# Fitting a minibinder to an HD-GYP signal protein

A leucine sits between a lysine and an arginine at a turn in the target, a putative signal protein with an HD-GYP domain from Gammaproteobacteria. A 94-residue minibinder faces this turn and the neighbouring strands with helices 3 and 4.

Target sequence: MRRLGIYPVGSLVRLESQKLAVVIEQSPDSLLKPRVRVFYSAKLRSHVLVQDIDLSRPDCQDRIAQMESPTDWGFRDLEKLWLP

Starting binder: PSLRDVARAISEALRSLPKEPSVEQYAAALAAVYDRYKDRFSPEELALVFNDSVEKQVDEIPPSSPAALRNLAEAFKLVNRRILAAVEEERRRQ

Predicted starting complex, target first:
């Protein structure tokens, strides 16, 4: 039995592409594929141009690999990425 | 020129460096490509192609040591800061 993942708005996630993003909008029809705001490359350990990705789109090849802890990464002020 | 030309220039610049490049050597190589193309493409386009091309370089032809990888990542951070600052400046003018 697979466990369903729920990624609340504001969650820090790592994508399979090794991008870090915050969840900005849940998708009720696709609980594992929310809309996310990418801001960081874990591969290069650097901030990148902010991009919004709807993981639920059929042409999207990326997916959430795991949740991440902001304190483990030293991020502060992540709420700026998802609060209006 | 196309963004494919930029990606190729990045790959060629990184591969032409000596063994075990310093942060300064990596940064100069990336900056030279940025300077060559910054008037021909938007800073947003350049931010995306630089990120993608350096990540591909790490995947396909990884630096020879953990220290070289750290130096590349540090150099990318320096050049990318310039590019992202240009993005912010352009957005302010709209």
């Amino acid at each position: 039995m697979r466990r369903l993942g729920i990624y609340p708005v504001g969650s820090l996630v790592r994508l399979e592409s090794q991008k870090l993003a915050v969840v900005i909008e849940q998708s009720p029809d696709s609980l594992l594929k929310p809309r996310v705001r990418v801001f960081y490359s874990a591969k290069l350990r650097s901030h990148v141009l902010v991009q919004d990705i709807d993981l639920s789109r059929p042409d999207c090849q990326d997916r959430i690999a795991q949740m991440e802890s902001p304190t483990d990464w030293g991020f502060r002020d992540l709420e700026k990425l998802w609060l209006p | 020129p196309s963004l494919r030309d930029v990606a190729r220039a990045i790959s060629e610049a990184l591969r032409s460096l000596p063994k075990e490049p310093s942060v300064e050597q990596y940064a100069a190589a990336l900056a030279a490509v940025y300077d060559r193309y910054k008037d021909r493409f938007s800073p947003e386009e350049l931010a995306l192609v630089f990120n993608d091309s350096v990540e591909k370089q790490v995947d396909e032809i990884p630096p020879s040591s953990p220290a070289a990888l750290r130096n590349l990542a540090e150099a990318f951070k320096l050049v990318n800061r310039r590019i992202l600052a240009a993005v912010e400046e352009e957005r302010r003018r709209q």

Every structure and outcome here is computed, and none is measured in an experiment. Each step makes swaps in the current lead, the best binder so far, and is compared with it. Residues belong to the binder unless marked as the target's.

## Step 1: V87T

Q: What does V87T do on helix 4?

A: Predicted affinity falls sharply. V87 packs against target L49, while the variant has no reliable pose. Threonine is similar in size, so its hydroxyl may suit this greasy contact poorly.

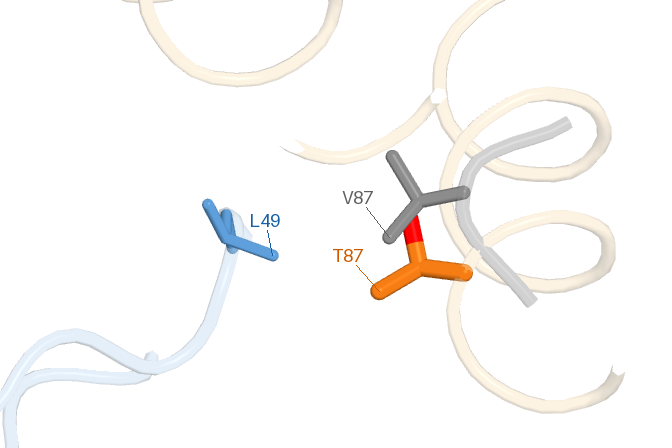
V87T beside target L49, with the old side chain gray, the new one orange and target residues blue. Throughout, dashed lines are the polar contacts of just the one model drawn; the text counts only contacts that most of the models share.

## Step 2: E44K

Q: Does reversing a charge on helix 3 with E44K help?

A: It brings a predicted loss. Lysine rests on target L49, which glutamate only grazes, but V87 loses its contact with that leucine, possibly cancelling the benefit.

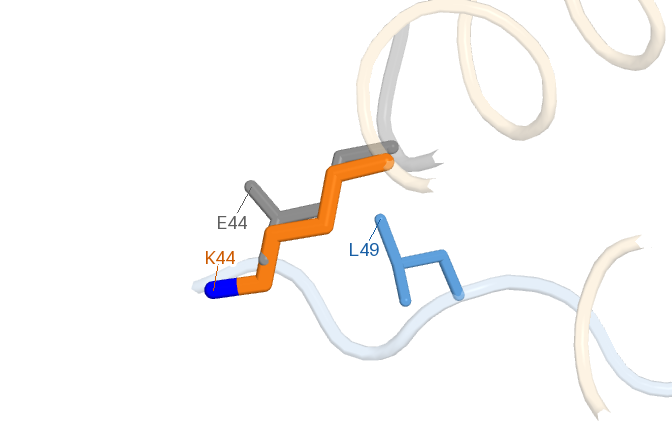
E44K near target L49.

## Step 3: V54W

Q: How does V54W on helix 3 fare?

A: The variant is expected to be a much weaker binder. V54 packs against target L44, the leucine at the turn. With tryptophan no dependable pose emerges, suggesting too little room.

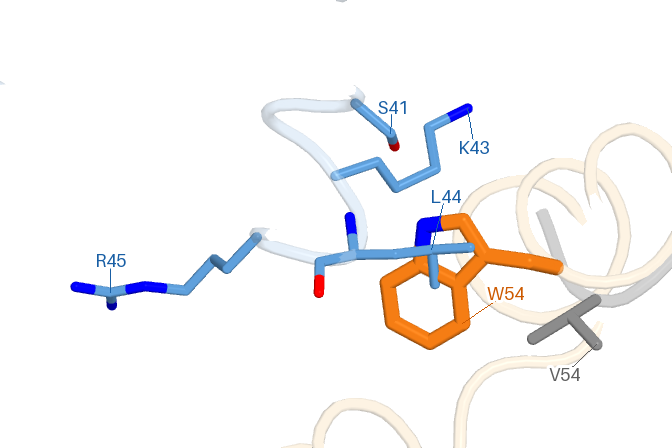
V54W overlaid on the earlier pose, with target S41, K43, L44 and R45.

## Step 4: E44L+A47L

Q: What follows from E44L+A47L on helix 3?

A: A large predicted loss. In the lead, A47 packs against target L49 and E44 brushes it. The variant cannot be placed confidently; crowding is plausible, but neither swap is isolated.

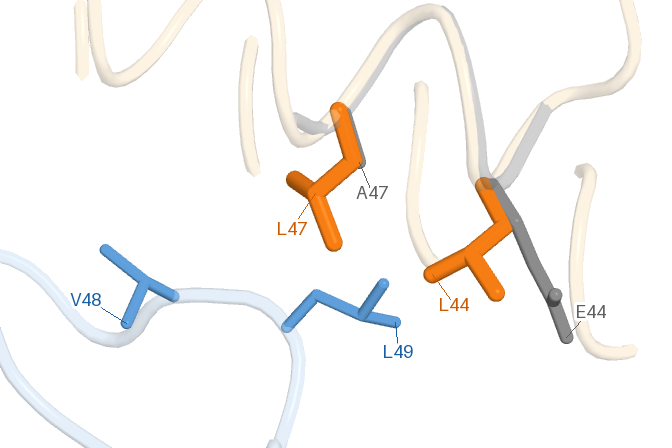
E44L+A47L overlaid on the earlier pose, with target V48 and L49.

## Step 5: E44R+N51D

Q: And E44R+N51D, on the same helix?

A: Predicted affinity rises, making this the current lead. R44 packs against target L49. D51 keeps asparagine's contact with target V48 and replaces its hydrogen bond to target K19 with a salt bridge. Either swap could be responsible.

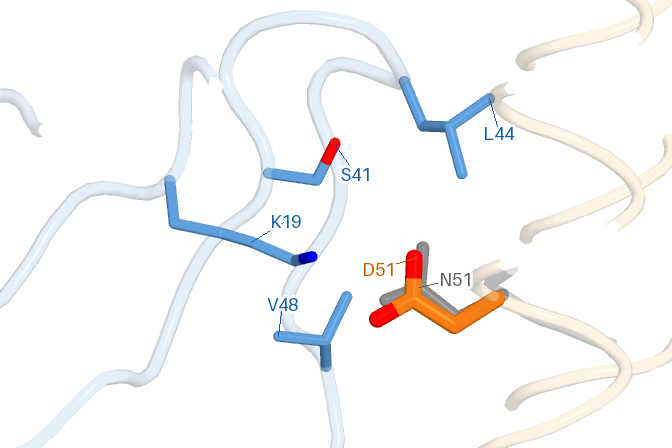
N51D among target K19, S41, L44 and V48.

## Step 6: D59E

Q: Does the extra carbon of D59E matter on helix 3?

A: Yes, the design is predicted to bind far more weakly. D59 forms a salt bridge with target K43, which glutamate hardly reaches. The charge is unchanged, so geometry probably matters.

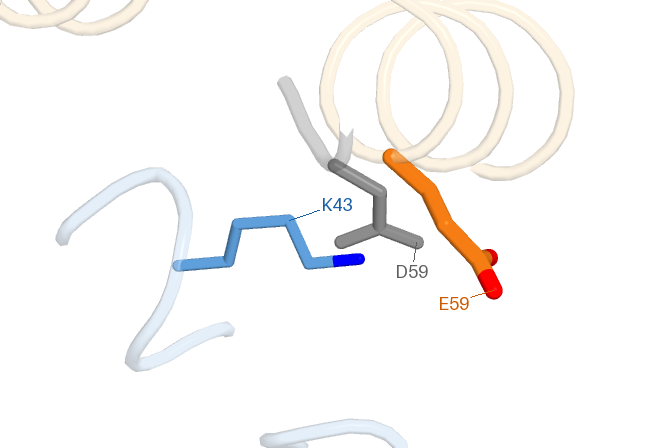
D59E beside target K43.

## Step 7: K77E

Q: What happens with K77E on helix 4?

A: Predicted affinity drops steeply. K77 hydrogen-bonds to the backbone of target R45 and lies against target S46. Glutamate bonds to that serine instead, but cannot donate to a backbone carbonyl, which may explain the cost.

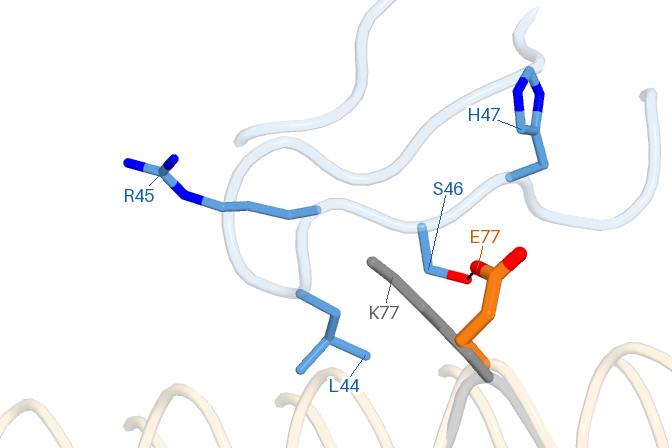
K77E with target L44, R45, S46 and H47.

## Step 8: R44K+E55F

Q: Where does R44K+E55F on helix 3 take the design?

A: To a large predicted loss, with no trustworthy pose. R44 packs against target L49, while E55 pairs with target K19, hydrogen-bonds to target S41 and touches target K43 and L44. Phenylalanine cannot make those polar links, though the lysine may also contribute.

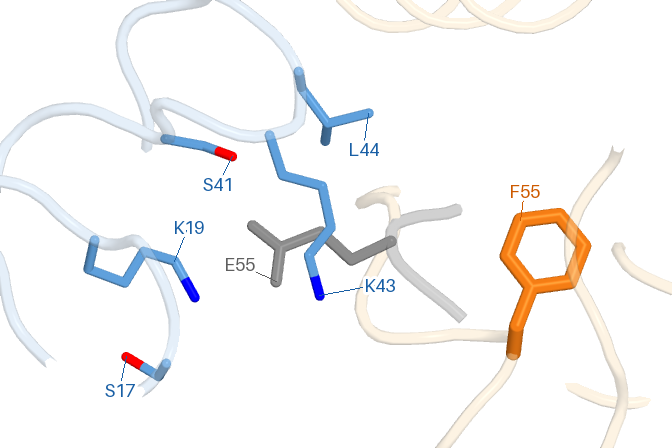
E55F overlaid on the earlier pose, with target S17, K19, S41, K43 and L44.

## Step 9: F76K

Q: What is the effect of F76K on helix 4?

A: Much weaker binding is predicted, and the pose becomes uncertain. F76 covers target L44 and S46, and a flexible, charged chain is probably a poor substitute for its ring.

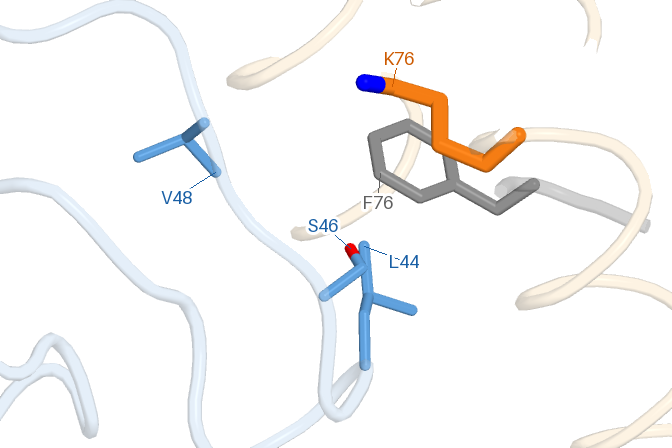
F76K with target L44, S46 and V48.

## Step 10: V54M

Q: How does V54M compare with the lead?

A: It is expected to be a far weaker binder. Methionine still packs against target L44, so the contacts do not explain this. As with tryptophan, size may be the problem.

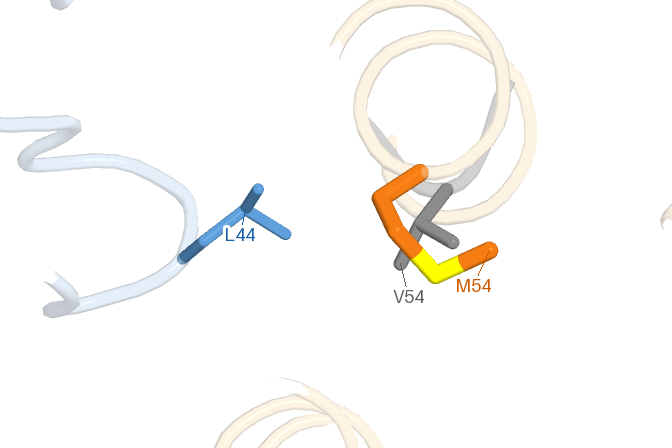
V54M beside target L44.

## Step 11: L69Q+A73Q

Q: What does L69Q+A73Q do on helix 4?

A: The design is predicted to bind more tightly and becomes the current lead. Q73 keeps alanine's contact with target L44, adds packing against target R45 and hydrogen-bonds to the backbone of target K43. L69 only skims target K43, and Q69 has no lasting contact. This points toward Q73 without isolating it.

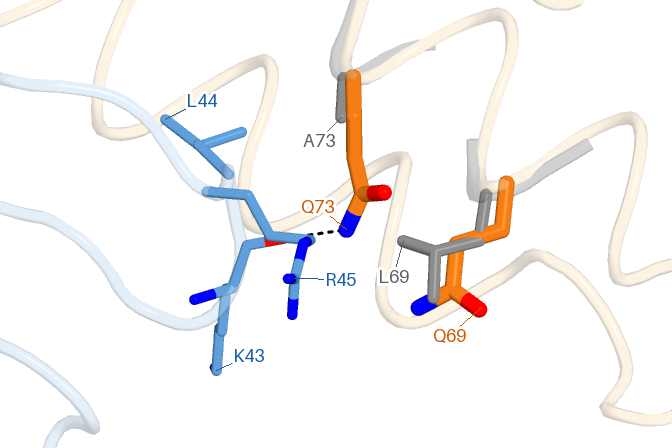
L69Q+A73Q near target K43, L44 and R45.

## Step 12: L48K+D51R

Q: How does L48K+D51R on helix 3 turn out?

A: Predicted affinity falls a long way. K48 keeps leucine's contact with target L49 but loses target Q51. R51 stays on target V48 and bonds to target Q51 and the target L49 backbone, giving up the salt bridge to target K19. V58 gains packing on target K43, while K77 loses its backbone bond. Added positive charge near the target's lysine may hurt.

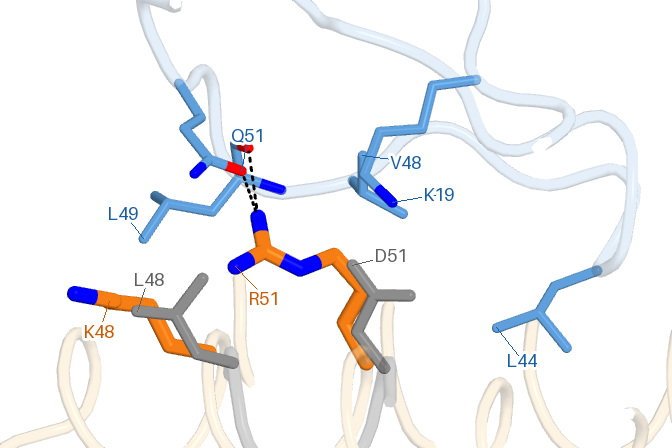
L48K+D51R with target K19, L44, V48, L49 and Q51.

## Step 13: F76D

Q: What about F76D?

A: The predicted loss is large. Aspartate touches target L44 but no longer target S46, and K77 loses its backbone bond. With both charges faring poorly here, a broad nonpolar side chain seems preferred.

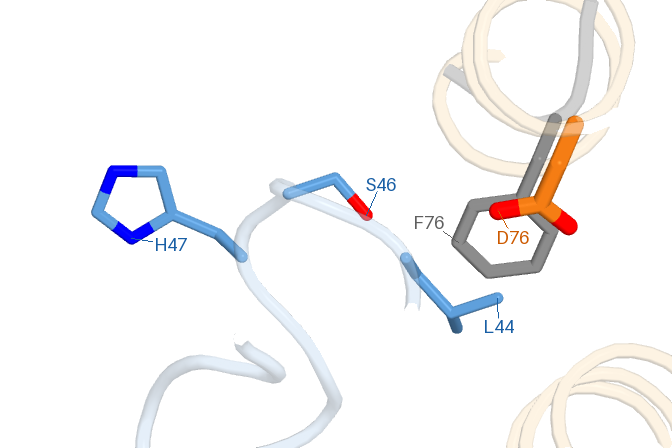
F76D with target L44, S46 and H47.

## Step 14: V58I+Q73F

Q: What comes of V58I+Q73F, one swap on each helix?

A: The variant is predicted to bind much more weakly. F73 still packs against target L44 and R45 but cannot make glutamine's hydrogen bond, a plausible cause. Isoleucine may share the blame: V58 grazes target K43 and L44, and I58 only the leucine.

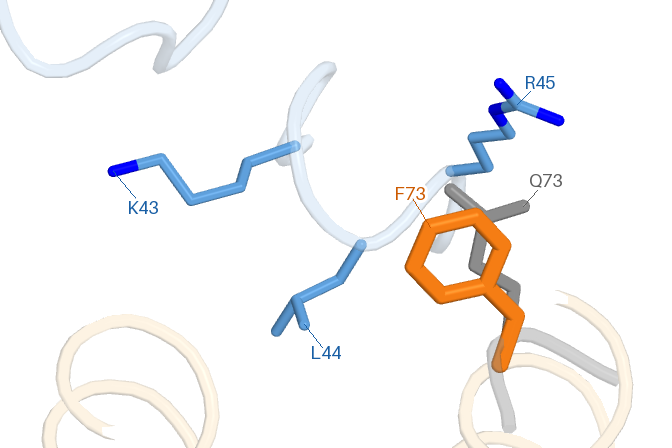
Q73F beside target K43, L44 and R45.

## Step 15: A47L+L48Y

Q: How does the design respond to A47L+L48Y on helix 3?

A: With a steep fall in predicted affinity. L47 keeps alanine's contact with target L49, but Y48 only skims target L49 and Q51, where leucine packs. Q73 loses target L44, and K77 loses target R45 and S46, suggesting that the added bulk shifts the binder.

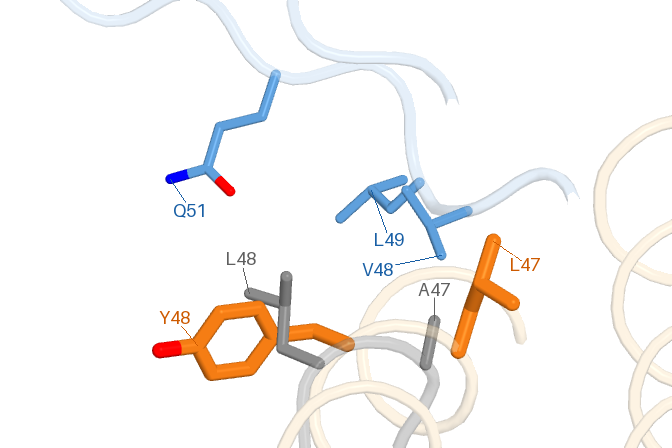
A47L+L48Y with target V48, L49 and Q51.

## Step 16: V54Y

Q: What does V54Y do?

A: It gives a large predicted loss. Valine's packing against target L44 gives way to an unresolved pose. Like tryptophan and methionine, tyrosine seems too large.

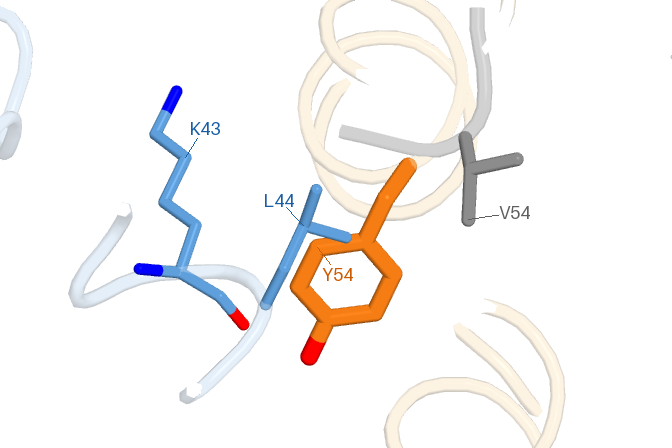
V54Y overlaid on the earlier pose, with target K43 and L44.

## Step 17: E55D+L84W

Q: How does E55D+L84W, spanning both helices, perform?

A: It is expected to be a much weaker binder. The shorter D55 pairs with target K43 and abandons target K19, S41 and L44. W84 spreads from target L49 onto target H47 and V48. V58 and K77 gain some packing, but D59, K77 and V87 lose packing on target K43, S46 and L49, respectively. Either swap could drive this reshuffle.

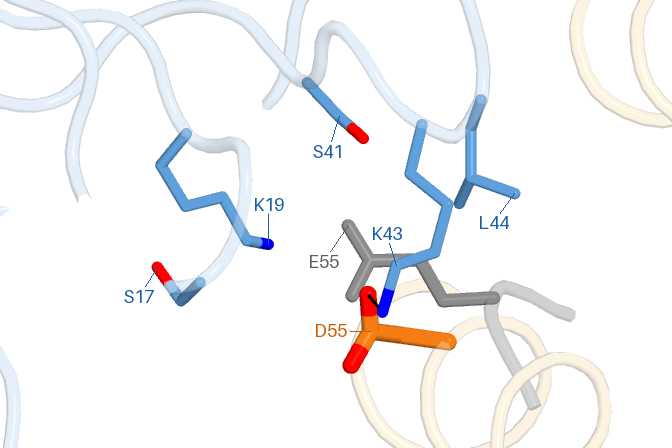
E55D with target S17, K19, S41, K43 and L44.

## Step 18: D51L

Q: What happens when D51L removes a charge from helix 3?

A: It brings a predicted gain and becomes the current lead. Leucine gives up the salt bridge but packs against target K19 and V48, and V58 settles onto target K43 and L44. Lysine's stem is hydrocarbon, so covering it may be worth more than a second acid alongside E55.

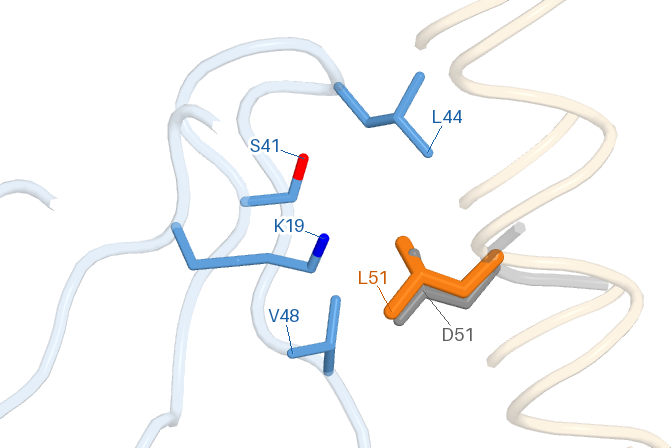
D51L among target K19, S41, L44 and V48.

## Step 19: V58K

Q: What does V58K change on helix 3?

A: Predicted affinity falls. Valine packs against target K43 and L44, whereas lysine scarcely meets either, perhaps repelled by the target's like charge.

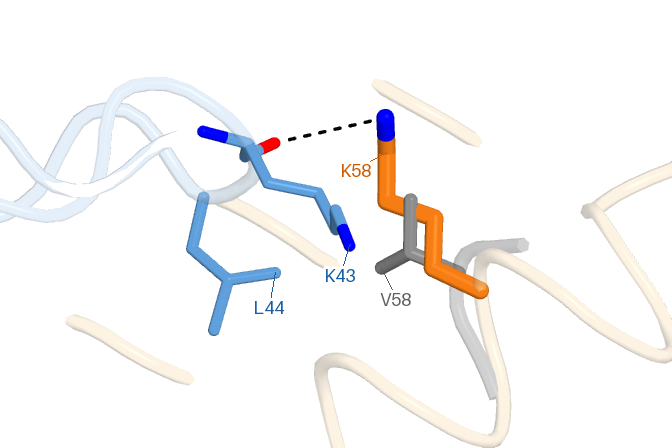
V58K beside target K43 and L44.

## What this target wants

The best design is the lead from step 18, carrying E44R+N51L+L69Q+A73Q. It has a confidently modelled interface and is expected to be a much stronger binder than the start.

Final binder: PSLRDVARAISEALRSLPKEPSVEQYAAALAAVYDRYKDRFSPRELALVFLDSVEKQVDEIPPSSPAAQRNLQEAFKLVNRRILAAVEEERRRQ

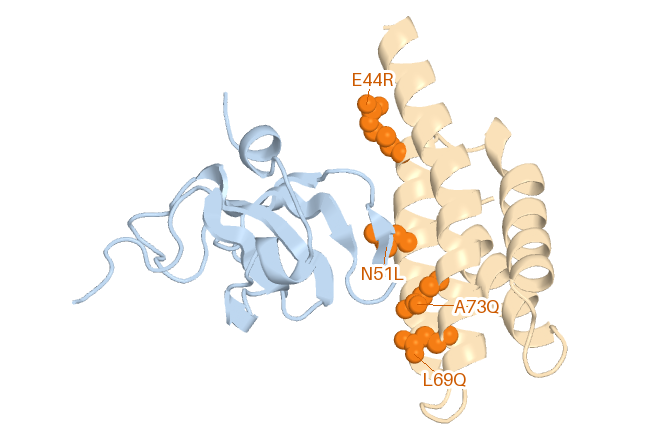
The final complex, with the target pale blue, the binder pale orange and side chains that differ from the start as orange spheres.

The predictions favor fitted nonpolar cover for the target's leucines. Target L44 takes compact V54 and V58 and the ring of F76. Target L49 takes A47, L48, L84, V87 and the stem of R44. Between them, L51 covers target K19 and V48.

They also favor precisely placed polar groups: E55 for target K19 and S41, D59 for target K43, and hydrogen-bond donors at Q73, K77 and the unvaried N80 for the target's backbone.

They argue against bulk at binder position 54, charge at 76, lysine at 58, threonine at 87, glutamate at 77 and a longer acid at 59. On evidence from paired swaps only, they also discourage enlarging 47 and 48 or replacing E55.